Scientist: The target is the DUF1540 domain-containing protein from Aneurinibacillus migulanus: MTNVTCTAEYCTHWAEGNLCSADKIVVKNIEGGREASSIDETKCETFILRQDDNAPTDEASSPHETTPQVAVGCTVDSCEYWGQGDRCIASHIDISGLDVKHEEGTACETFDS

The starting antibody Fv, numbered sequentially along its heavy (H:) and light (L:) chains, is: VH: EVQLQESGPGLVKPSETLSLTCTVSGDSIKGYLWNWIRQPPGRALEWMGYIYSADNTEYSLSLRSRITISRDTSKNQYSLRLSSVTAADTAMYYCALGNKYRMAFDYWGQGTTVTVSS VL: DIVLTQSPSSLSASVGDRVTITCRASESDKKFDEDFLHWFQQKPGKAPKLLIYLADNLESGVPSRFSGSGSGTDFTLTISSLQPEDFATYYCQQNEDYPWTFGQGTKLEIK

Predicted structure:
């Protein structure tokens, strides 16, 4: 049951209500390492900039709100919620990305805060 | 050495709430998921859910509408509440700990039997 | 839900026998780079005991006659030379996807 809230409205996976329609997302260190010391050093690598001819859909990606629809991977092993196999064990994560148009502008706000 | 002990009523009436507590003693268990697992008589084990922190829980989908797992860090305890029980909830109930590095259940309580009967 | 099907459901064996128990997962769309499959032993009236974690890692204090193998959807627990204390029920268990599930069990009895 991993719930993802995301404010990156320019991502192709962003859905109305700040939901994520991707089957899986991956959080990484911006510079490619496996450690981070702050939220700002993380990113959602799964971010894909939506082209203007693909308007965001109003439909939710899943009609079942309690079903885990997003698998969350994370290679940042300094995070409290990092687990074996590069899986995130948080039950909820927040991805920030308001007004950003590239993956490096996103961040996992749930990182070891 | 880590030890777990389940406690709570062994008999619960149908439609009422089953409530159990697990007391954890021994060494530090930082990085552990705190699970409830049950086993109906003569049947397979069923994972019910876990708590990692106050706001980090996961529940079995079939139980999600009826289950709450909570933790009292001041007492090194966690609890199970299962509402609206029926005879199908009669089982041996175990608390179990698994660490996030292998996700396997390393430590188990002895189990406590709960019977749902009028 | 990932359904784990163990084979056989029960078996009779003699001390000294080599025993093999299989566990098959109903799906294997592995989303992480690890096999989250574990093996447990349970004796009557006792809590389960971890034997093998992450498919093929022997838990500390477990005799070396126990071994695990497999990946994806097909996993095997092997006891190389059965001992009197090995007569029990064996379960596989997965953490690949929620809800976490157990196999139906394999009961190993004295022949």
């Amino acid at each position: 049951m991993t719930n993802v809230t995301c404010t990156a409205e320019y991502c192709t996976h962003w859905a109305e209500g700040n939901l994520c329609s991707a089957d899986k997302i991956v959080v990484k260190n911006i510079e490619g390492g496996r450690e981070a010391s702050s939220i700002d050093e993380t990113k959602c690598e799964t971010f894909i900039l939506r082209q203007d001819d693909n308007a965001p859909t109003d439909e939710a990606s899943s009609p079942h709100e309690t079903t885990p629809q997003v698998a969350v991977g994370c290679t940042v092993d300094s995070c409290e919620y990092w687990g074996q196999g590069d899986r995130c064990i948080a039950s909820h994560i927040d991805i920030s990305g308001l007004d950003v148009k590239h993956e490096e502008g996103t961040a996992c706000e749930t990182f070891d805060s | 050495e880590v030890q777990l002990q389940e406690s709570g009523p062994g008999l619960v009436k149908p439609s009422e709430t089953l409530s159990l507590t697990c007391t954890v003693s021994g060494d530090s268990i930082k990085g552990y998921l705190w699970n409830w697992i049950r086993q109906p008589p003569g049947r397979a084990l069923e994972w019910m859910g876990y708590i990692y922190s106050a706001d980090n829980t996961e529940y079995s989908l079939s139980l999600r509408s009826r289950i709450t797992i909570s933790r009292d860090t001041s007492k090194n305890q966690y609890s199970l509440r299962l509402s609206s029980v029926t005879a199908a909830d009669t089982a041996m109930y175990y608390c179990a700990l698994g660490n996030k590095y292998r996700m396997a259940f390393d430590y188990w309580g002895q189990g406590t039997t709960v019977t749902v009967s009028s | 839900d990932i359904v784990l099907t163990q084979s056989p459901s029960s078996l009779s064996a003699s001390v000294g026998d080599r025993v093999t128990i299989t566990c098959r997962a109903s799906e294997s769309d592995k989303k992480f780079d690890e096999d989250f499959l574990h093996w447990f032993q349970q004796k009557p009236g006792k809590a389960p005991k971890l034997l093998i974690y992450l498919a093929d890692n022997l838990e500390s204090g477990v005799p070396s006659r126990f071994s695990g193998s497999g990946s994806g959807t097909d996993f095997t627990l092997t006891i190389s030379s059965l001992q009197p204390e090995d007569f029990a029920t064996y379960y596989c268990q997965q953490n690949e996807d929620y809800p976490w599930t157990f196999g139906q069990g394999t009961k190993l009895e004295i022949k």

Colleague: Every structure here is a computed model, and every binding effect is predicted by scoring those models rather than measured.

Scientist: What does L:Lys31→Tyr/L:Phe32→Trp do in CDR-L1?

Colleague: It is computed to be favorable and becomes the reference, the design we build on. L:Tyr31 keeps the backbone hydrogen bond to target Lys24 and adds packing against Met1, Asp23, Lys24 and Ala71. L:Trp32 still covers target Val72 and Arg87, trading Asp86 for Ala71 and Gly73. Broad aromatic faces probably cover this patch more fully, though neither swap can be credited alone.

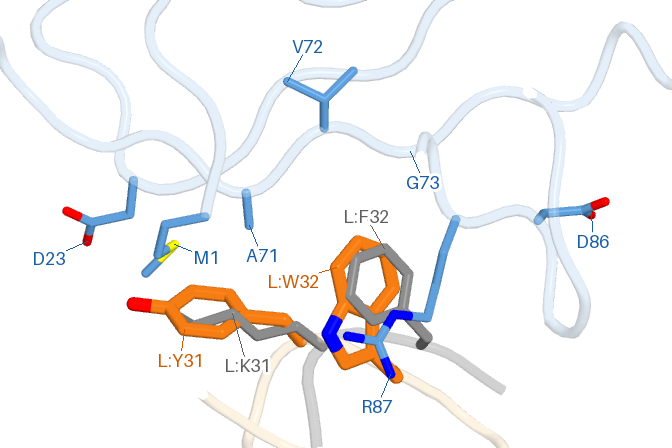
L:Lys31→Tyr/L:Phe32→Trp, with old side chains gray, new ones orange, and target residues, including Met1, Ala71, Val72 and Arg87, blue. In every panel, a dashed line is a polar contact in that particular model; the description keeps to bonds found in a majority of the models.

Scientist: What about H:Lys30→Ile/L:Glu96→Tyr?

Colleague: The score is essentially unchanged, so the reference stays. H:Ile30 gives up a faint contact with target Glu80, while L:Tyr96 only grazes target Arg87, as the glutamate does.

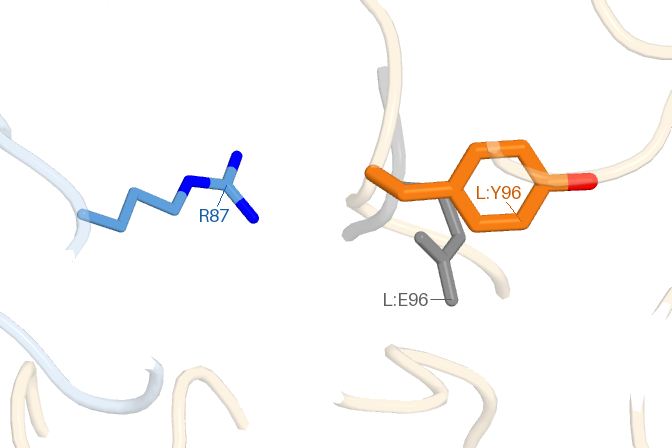
L:Glu96→Tyr beside target Arg87.

Scientist: And H:Asp55→Tyr, in CDR-H2?

Colleague: It is computed to be neutral and is not kept. Either residue merely brushes target Ser91, so the ring finds no new surface to cover.

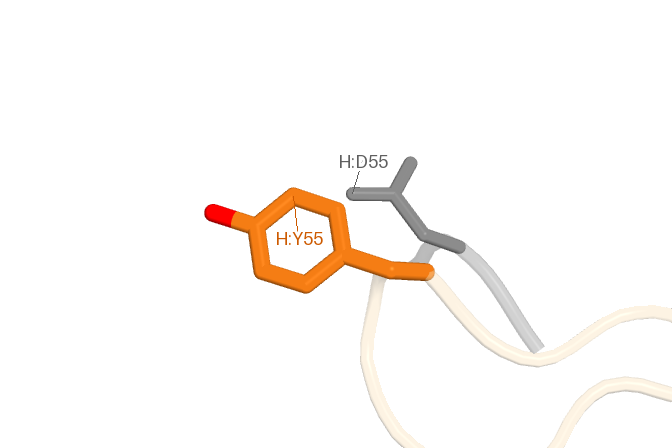
H:Asp55→Tyr, with no target residue near enough to draw.

Scientist: Suppose we make H:Ala104→Pro/L:Tyr31→Lys/L:Trp32→Phe/L:Glu96→Gln.

Colleague: That variant is a far poorer predicted binder and is dropped. It cannot be placed reliably on the target, so its contacts are unknown. Undoing the CDR-L1 pair plausibly costs packing, and proline might distort CDR-H3, although H:Ala104 has no consistent target contact. The causes cannot be separated.

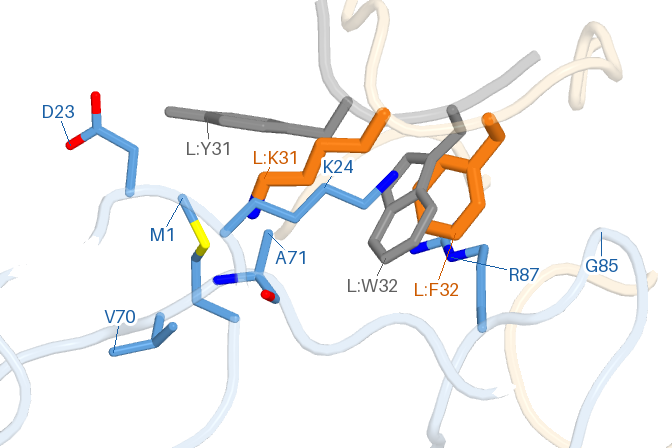
L:Tyr31→Lys/L:Trp32→Phe, with the variant overlaid on the reference pose near target Met1, Lys24, Ala71 and Arg87.

Scientist: How does H:Asp55→Glu fare?

Colleague: It ties with the reference, which stands. A marginal contact with target Ser91 becomes a backbone hydrogen bond, without evident benefit. Together with the tyrosine result, this suggests a tolerant position.

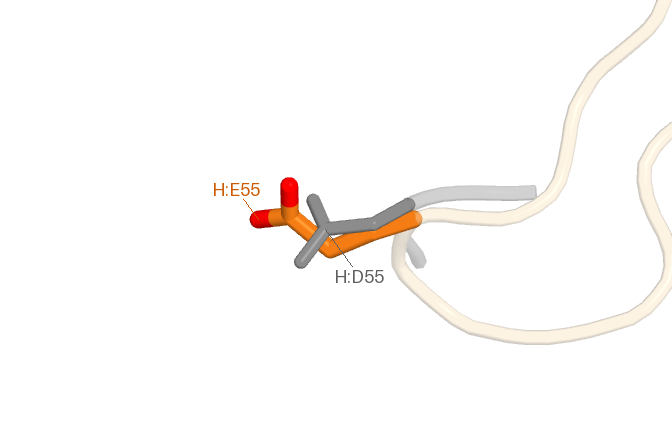
H:Asp55→Glu, with no target residue within drawing range.

Scientist: What happens with H:Met103→Trp, in CDR-H3?

Colleague: This is a better predicted binder and the new reference. Methionine makes no lasting contact, whereas tryptophan rests against target Gly83, Arg87 and Ile89 and hydrogen-bonds to the Gln84 backbone. The indole offers both a wide surface and an NH donor, which apparently outweigh the loss of packing by L:Glu34 and L:Phe36 on target Gln84.

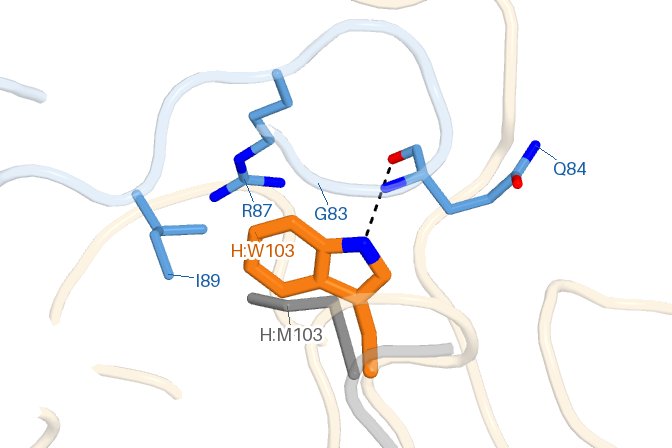
H:Met103→Trp among target Gly83, Gln84, Arg87 and Ile89.

Scientist: And H:Asp55→Ser/H:Asn56→Gly/H:Tyr101→Val/L:Glu34→Asp?

Colleague: By the score it is inferior, so we keep the reference. H:Asn56 hydrogen-bonds to target Ile89 and Ser91, but neither H:Gly56 nor H:Ser55 holds a contact. H:Val101 loses the tyrosine's packing on target Trp82, and the shorter L:Asp34 loses a hydrogen bond to target Gln84. Nearby heavy-chain contacts rearrange, seemingly too little to make up for trimming so many side chains.

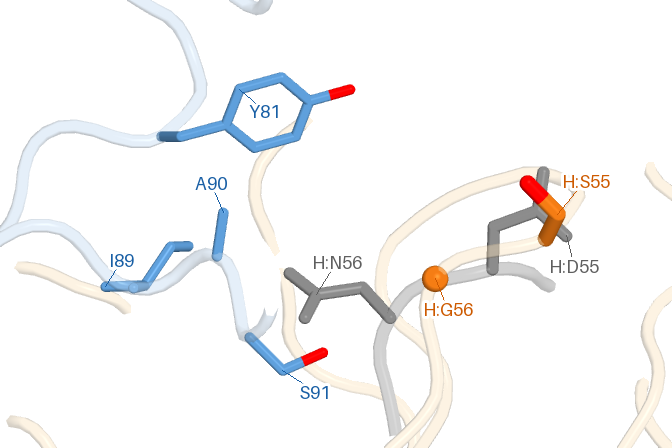
H:Asp55→Ser/H:Asn56→Gly near target Tyr81, Ile89, Ala90 and Ser91.

Scientist: What does L:Glu96→Gln do by itself?

Colleague: It makes no appreciable predicted difference and is set aside. Both residues skim target Arg87, although L:Glu34 regains packing on target Gln84. The negative charge at L:96 appears dispensable despite the nearby arginine.

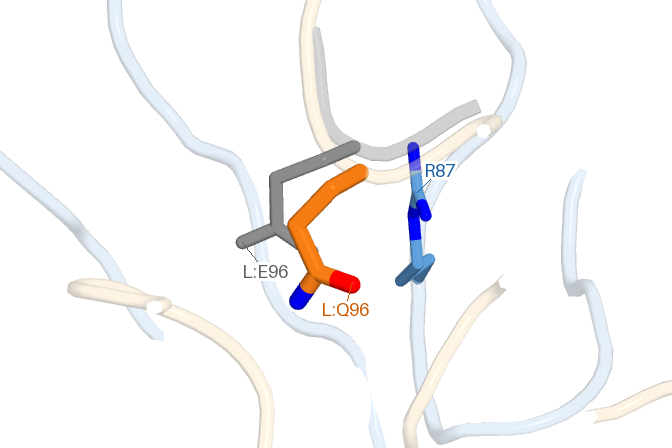
L:Glu96→Gln next to target Arg87.

Scientist: How about H:Leu33→Phe/H:Tyr52→Thr/H:Asn56→Lys/L:Glu96→Gln?

Colleague: The combination is superior by the score, and all four swaps enter the reference. In CDR-H1, H:Leu33 hardly reaches target Ile89, but H:Phe33 packs against Glu80, Tyr81 and Ile89, the patch H:Tyr52 vacates. H:Thr52 and H:Lys56 both lean on target Tyr81, giving up their predecessors' hydrogen bonds. H:Ser53 gains a hydrogen bond to target Glu80, and the L:Gln96 backbone bonds to target Arg87. One ring seems to take over from another, though this variant alone cannot assign the credit.

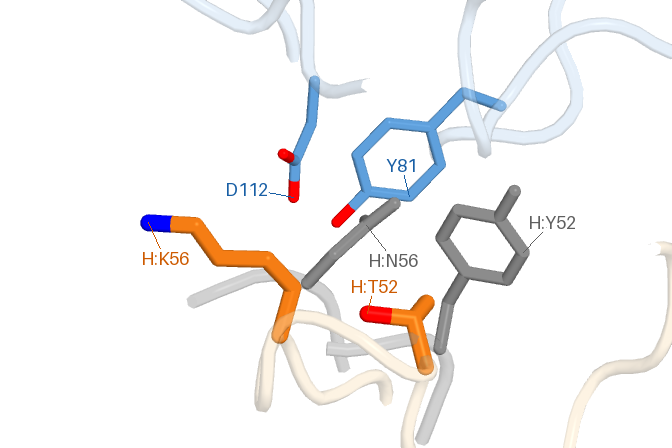
H:Tyr52→Thr/H:Asn56→Lys near target Tyr81 and Asp112, with the previous binder overlaid on the new pose.

Scientist: What comes of L:Asp97→Tyr, in CDR-L3?

Colleague: It is computed to be unfavorable and is discarded. Tyrosine still lies against target Met1 but loses the aspartate's hydrogen bond to that residue's backbone. Some heavy-chain packing on target Glu80, Tyr81 and Gln84 also disappears, so the bulkier residue may shift how the antibody sits.

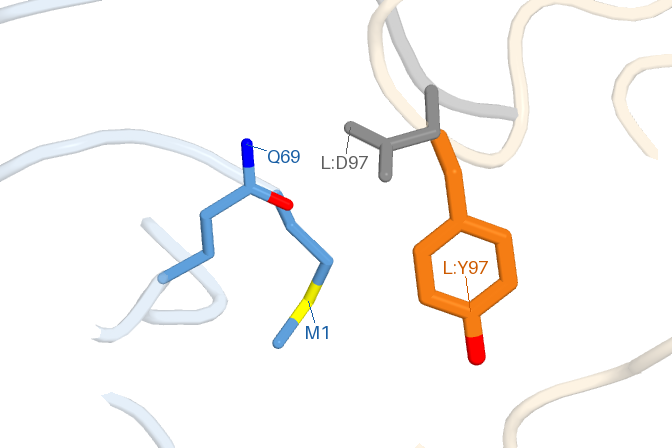
L:Asp97→Tyr with target Met1 and Gln69.

Scientist: And H:Tyr50→Phe/H:Glu58→Arg, in CDR-H2?

Colleague: That pair is far inferior by the score, and the reference holds. H:Arg58 still touches target Ser91 but lacks the glutamate's hydrogen bond, while H:50 contacts the target only lightly with either ring. H:Phe33 also comes off target Glu80 and Tyr81, and L:Tyr98 off Ser91. Replacing an acceptor with a long, positive side chain may unsettle the region, but the missing hydroxyl could matter too.

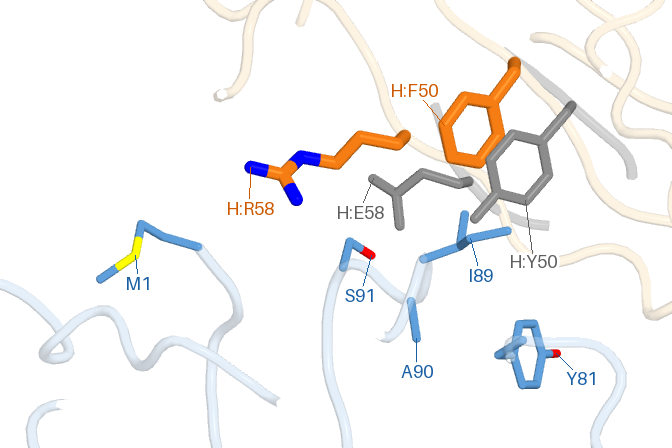
H:Tyr50→Phe/H:Glu58→Arg around target Tyr81, Ile89, Ala90 and Ser91.

Scientist: Where does H:Ala54→Asn/H:Lys56→Gly/H:Gly98→Leu land?

Colleague: It gives a better predicted binder, which becomes the reference. H:Ala54 scarcely meets target Asp112, whereas H:Asn54 packs against and hydrogen-bonds to both Glu80 and Asp112. An amide donor suits those acidic groups, and H:Lys100 also recovers a bond to the target Glu80 backbone. H:Gly56 surrenders most of the contact with target Tyr81, and H:98 has no stable contact before or after. The asparagine is the likeliest contributor, although the other swaps could alter loop shape.

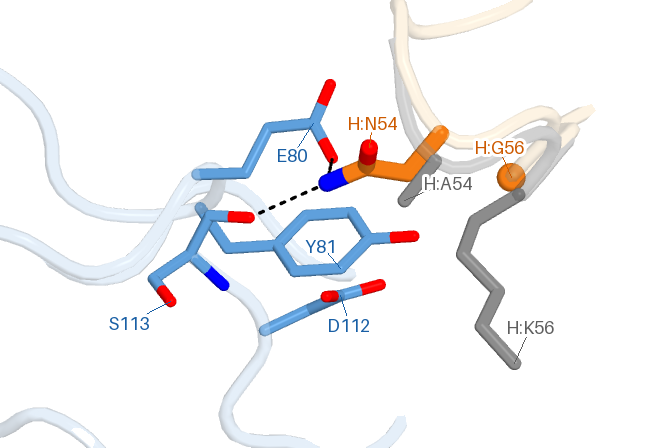
H:Ala54→Asn/H:Lys56→Gly beside target Glu80, Tyr81, Asp112 and Ser113.

Scientist: What if we now make H:Phe33→Leu?

Colleague: The swap is computed to be strongly unfavorable, so phenylalanine stays. Leucine retains target Ile89 but loses Glu80 and Tyr81, and H:Thr52 and H:Asn54 each lose a hydrogen bond to Glu80. This isolates the ring's value in the current setting, where it probably both fills space and supports the neighboring polar contacts.

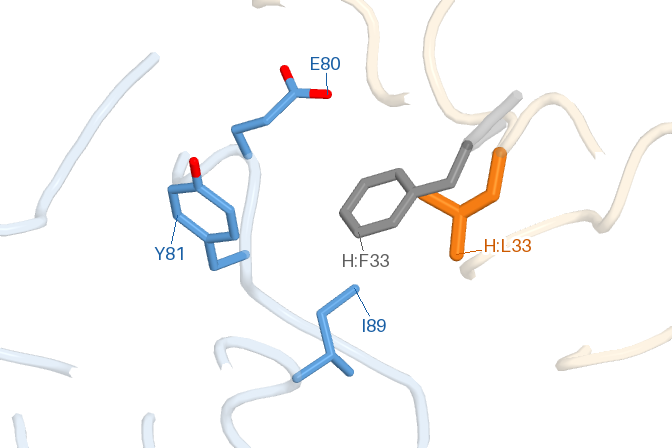
H:Phe33→Leu facing target Glu80, Tyr81 and Ile89.

Scientist: And H:Phe33→Leu/H:Lys100→Phe/L:Phe36→Thr?

Colleague: It is a much poorer predicted binder and is not adopted. H:Leu33 only grazes target Ile89, and H:Thr52 lets go of Glu80 and Tyr81. H:Phe100 preserves the packing on target Trp82 and Ile89 and the backbone bond with Gln84, but has no amine to bond to the Cys79 and Glu80 backbones. L:Thr36 largely loses target Arg87. Since the leucine is very costly alone, the other swaps' effects remain uncertain.

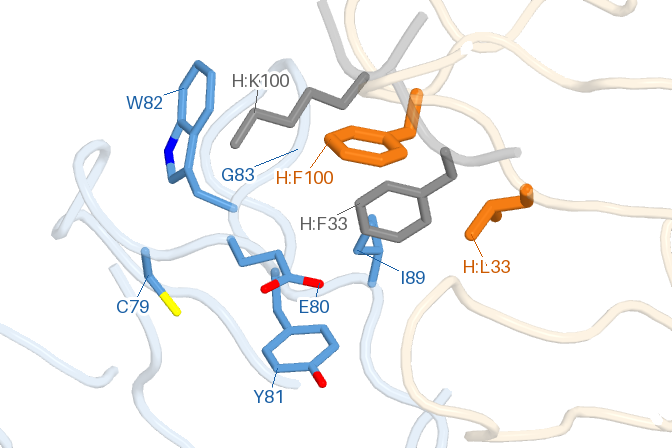
H:Phe33→Leu/H:Lys100→Phe with target Cys79, Glu80, Tyr81, Trp82 and Ile89.

Scientist: Which design comes out best overall?

Colleague: The reference that took in H:Ala54→Asn/H:Lys56→Gly/H:Gly98→Leu. It is a far better predicted binder than the start, with a confidently modelled interface: VH: EVQLQESGPGLVKPSETLSLTCTVSGDSIKGYFWNWIRQPPGRALEWMGYITSNDGTEYSLSLRSRITISRDTSKNQYSLRLSSVTAADTAMYYCALLNKYRWAFDYWGQGTTVTVSS VL: DIVLTQSPSSLSASVGDRVTITCRASESDKYWDEDFLHWFQQKPGKAPKLLIYLADNLESGVPSRFSGSGSGTDFTLTISSLQPEDFATYYCQQNQDYPWTFGQGTKLEIK

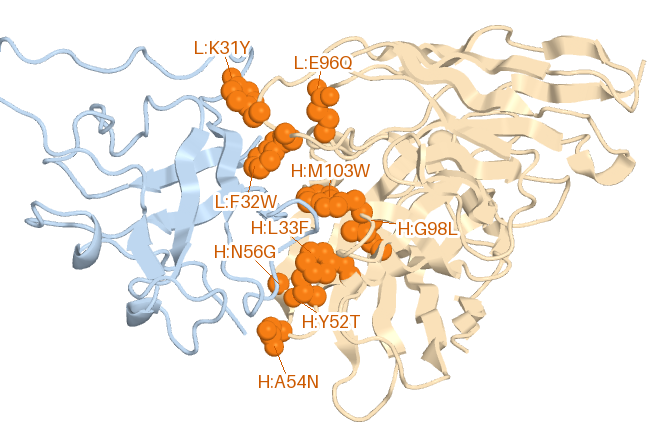
The final complex, with the target pale blue, the binder pale orange, and side chains that differ from the start as orange spheres.

Scientist: So what does this target want from a binder?

Colleague: The predictions favor aromatic packing bordered by hydrogen bonds. The clearest cases are H:Phe33 on target Glu80, Tyr81 and Ile89, and H:Trp103 on Gly83, Gln84, Arg87 and Ile89. L:Tyr31 and L:Trp32 are favored as a pair around target Lys24 and Ala71, and a small acceptor, L:Asp97, at Met1.

With less certainty, because they change only in combinations, the models support H:Asn54 donating to target Glu80 and Asp112, H:Glu58 accepting from Ser91, H:Lys100 bonding to the Cys79 and Glu80 backbones, and H:Tyr101 covering Trp82. The swaps tried at H:55 and L:96 offer little. The predictions argue against shrinking H:Phe33, putting a bulky ring at L:97, making H:Tyr50→Phe/H:Glu58→Arg, or trimming several contacting side chains without replacing their interactions.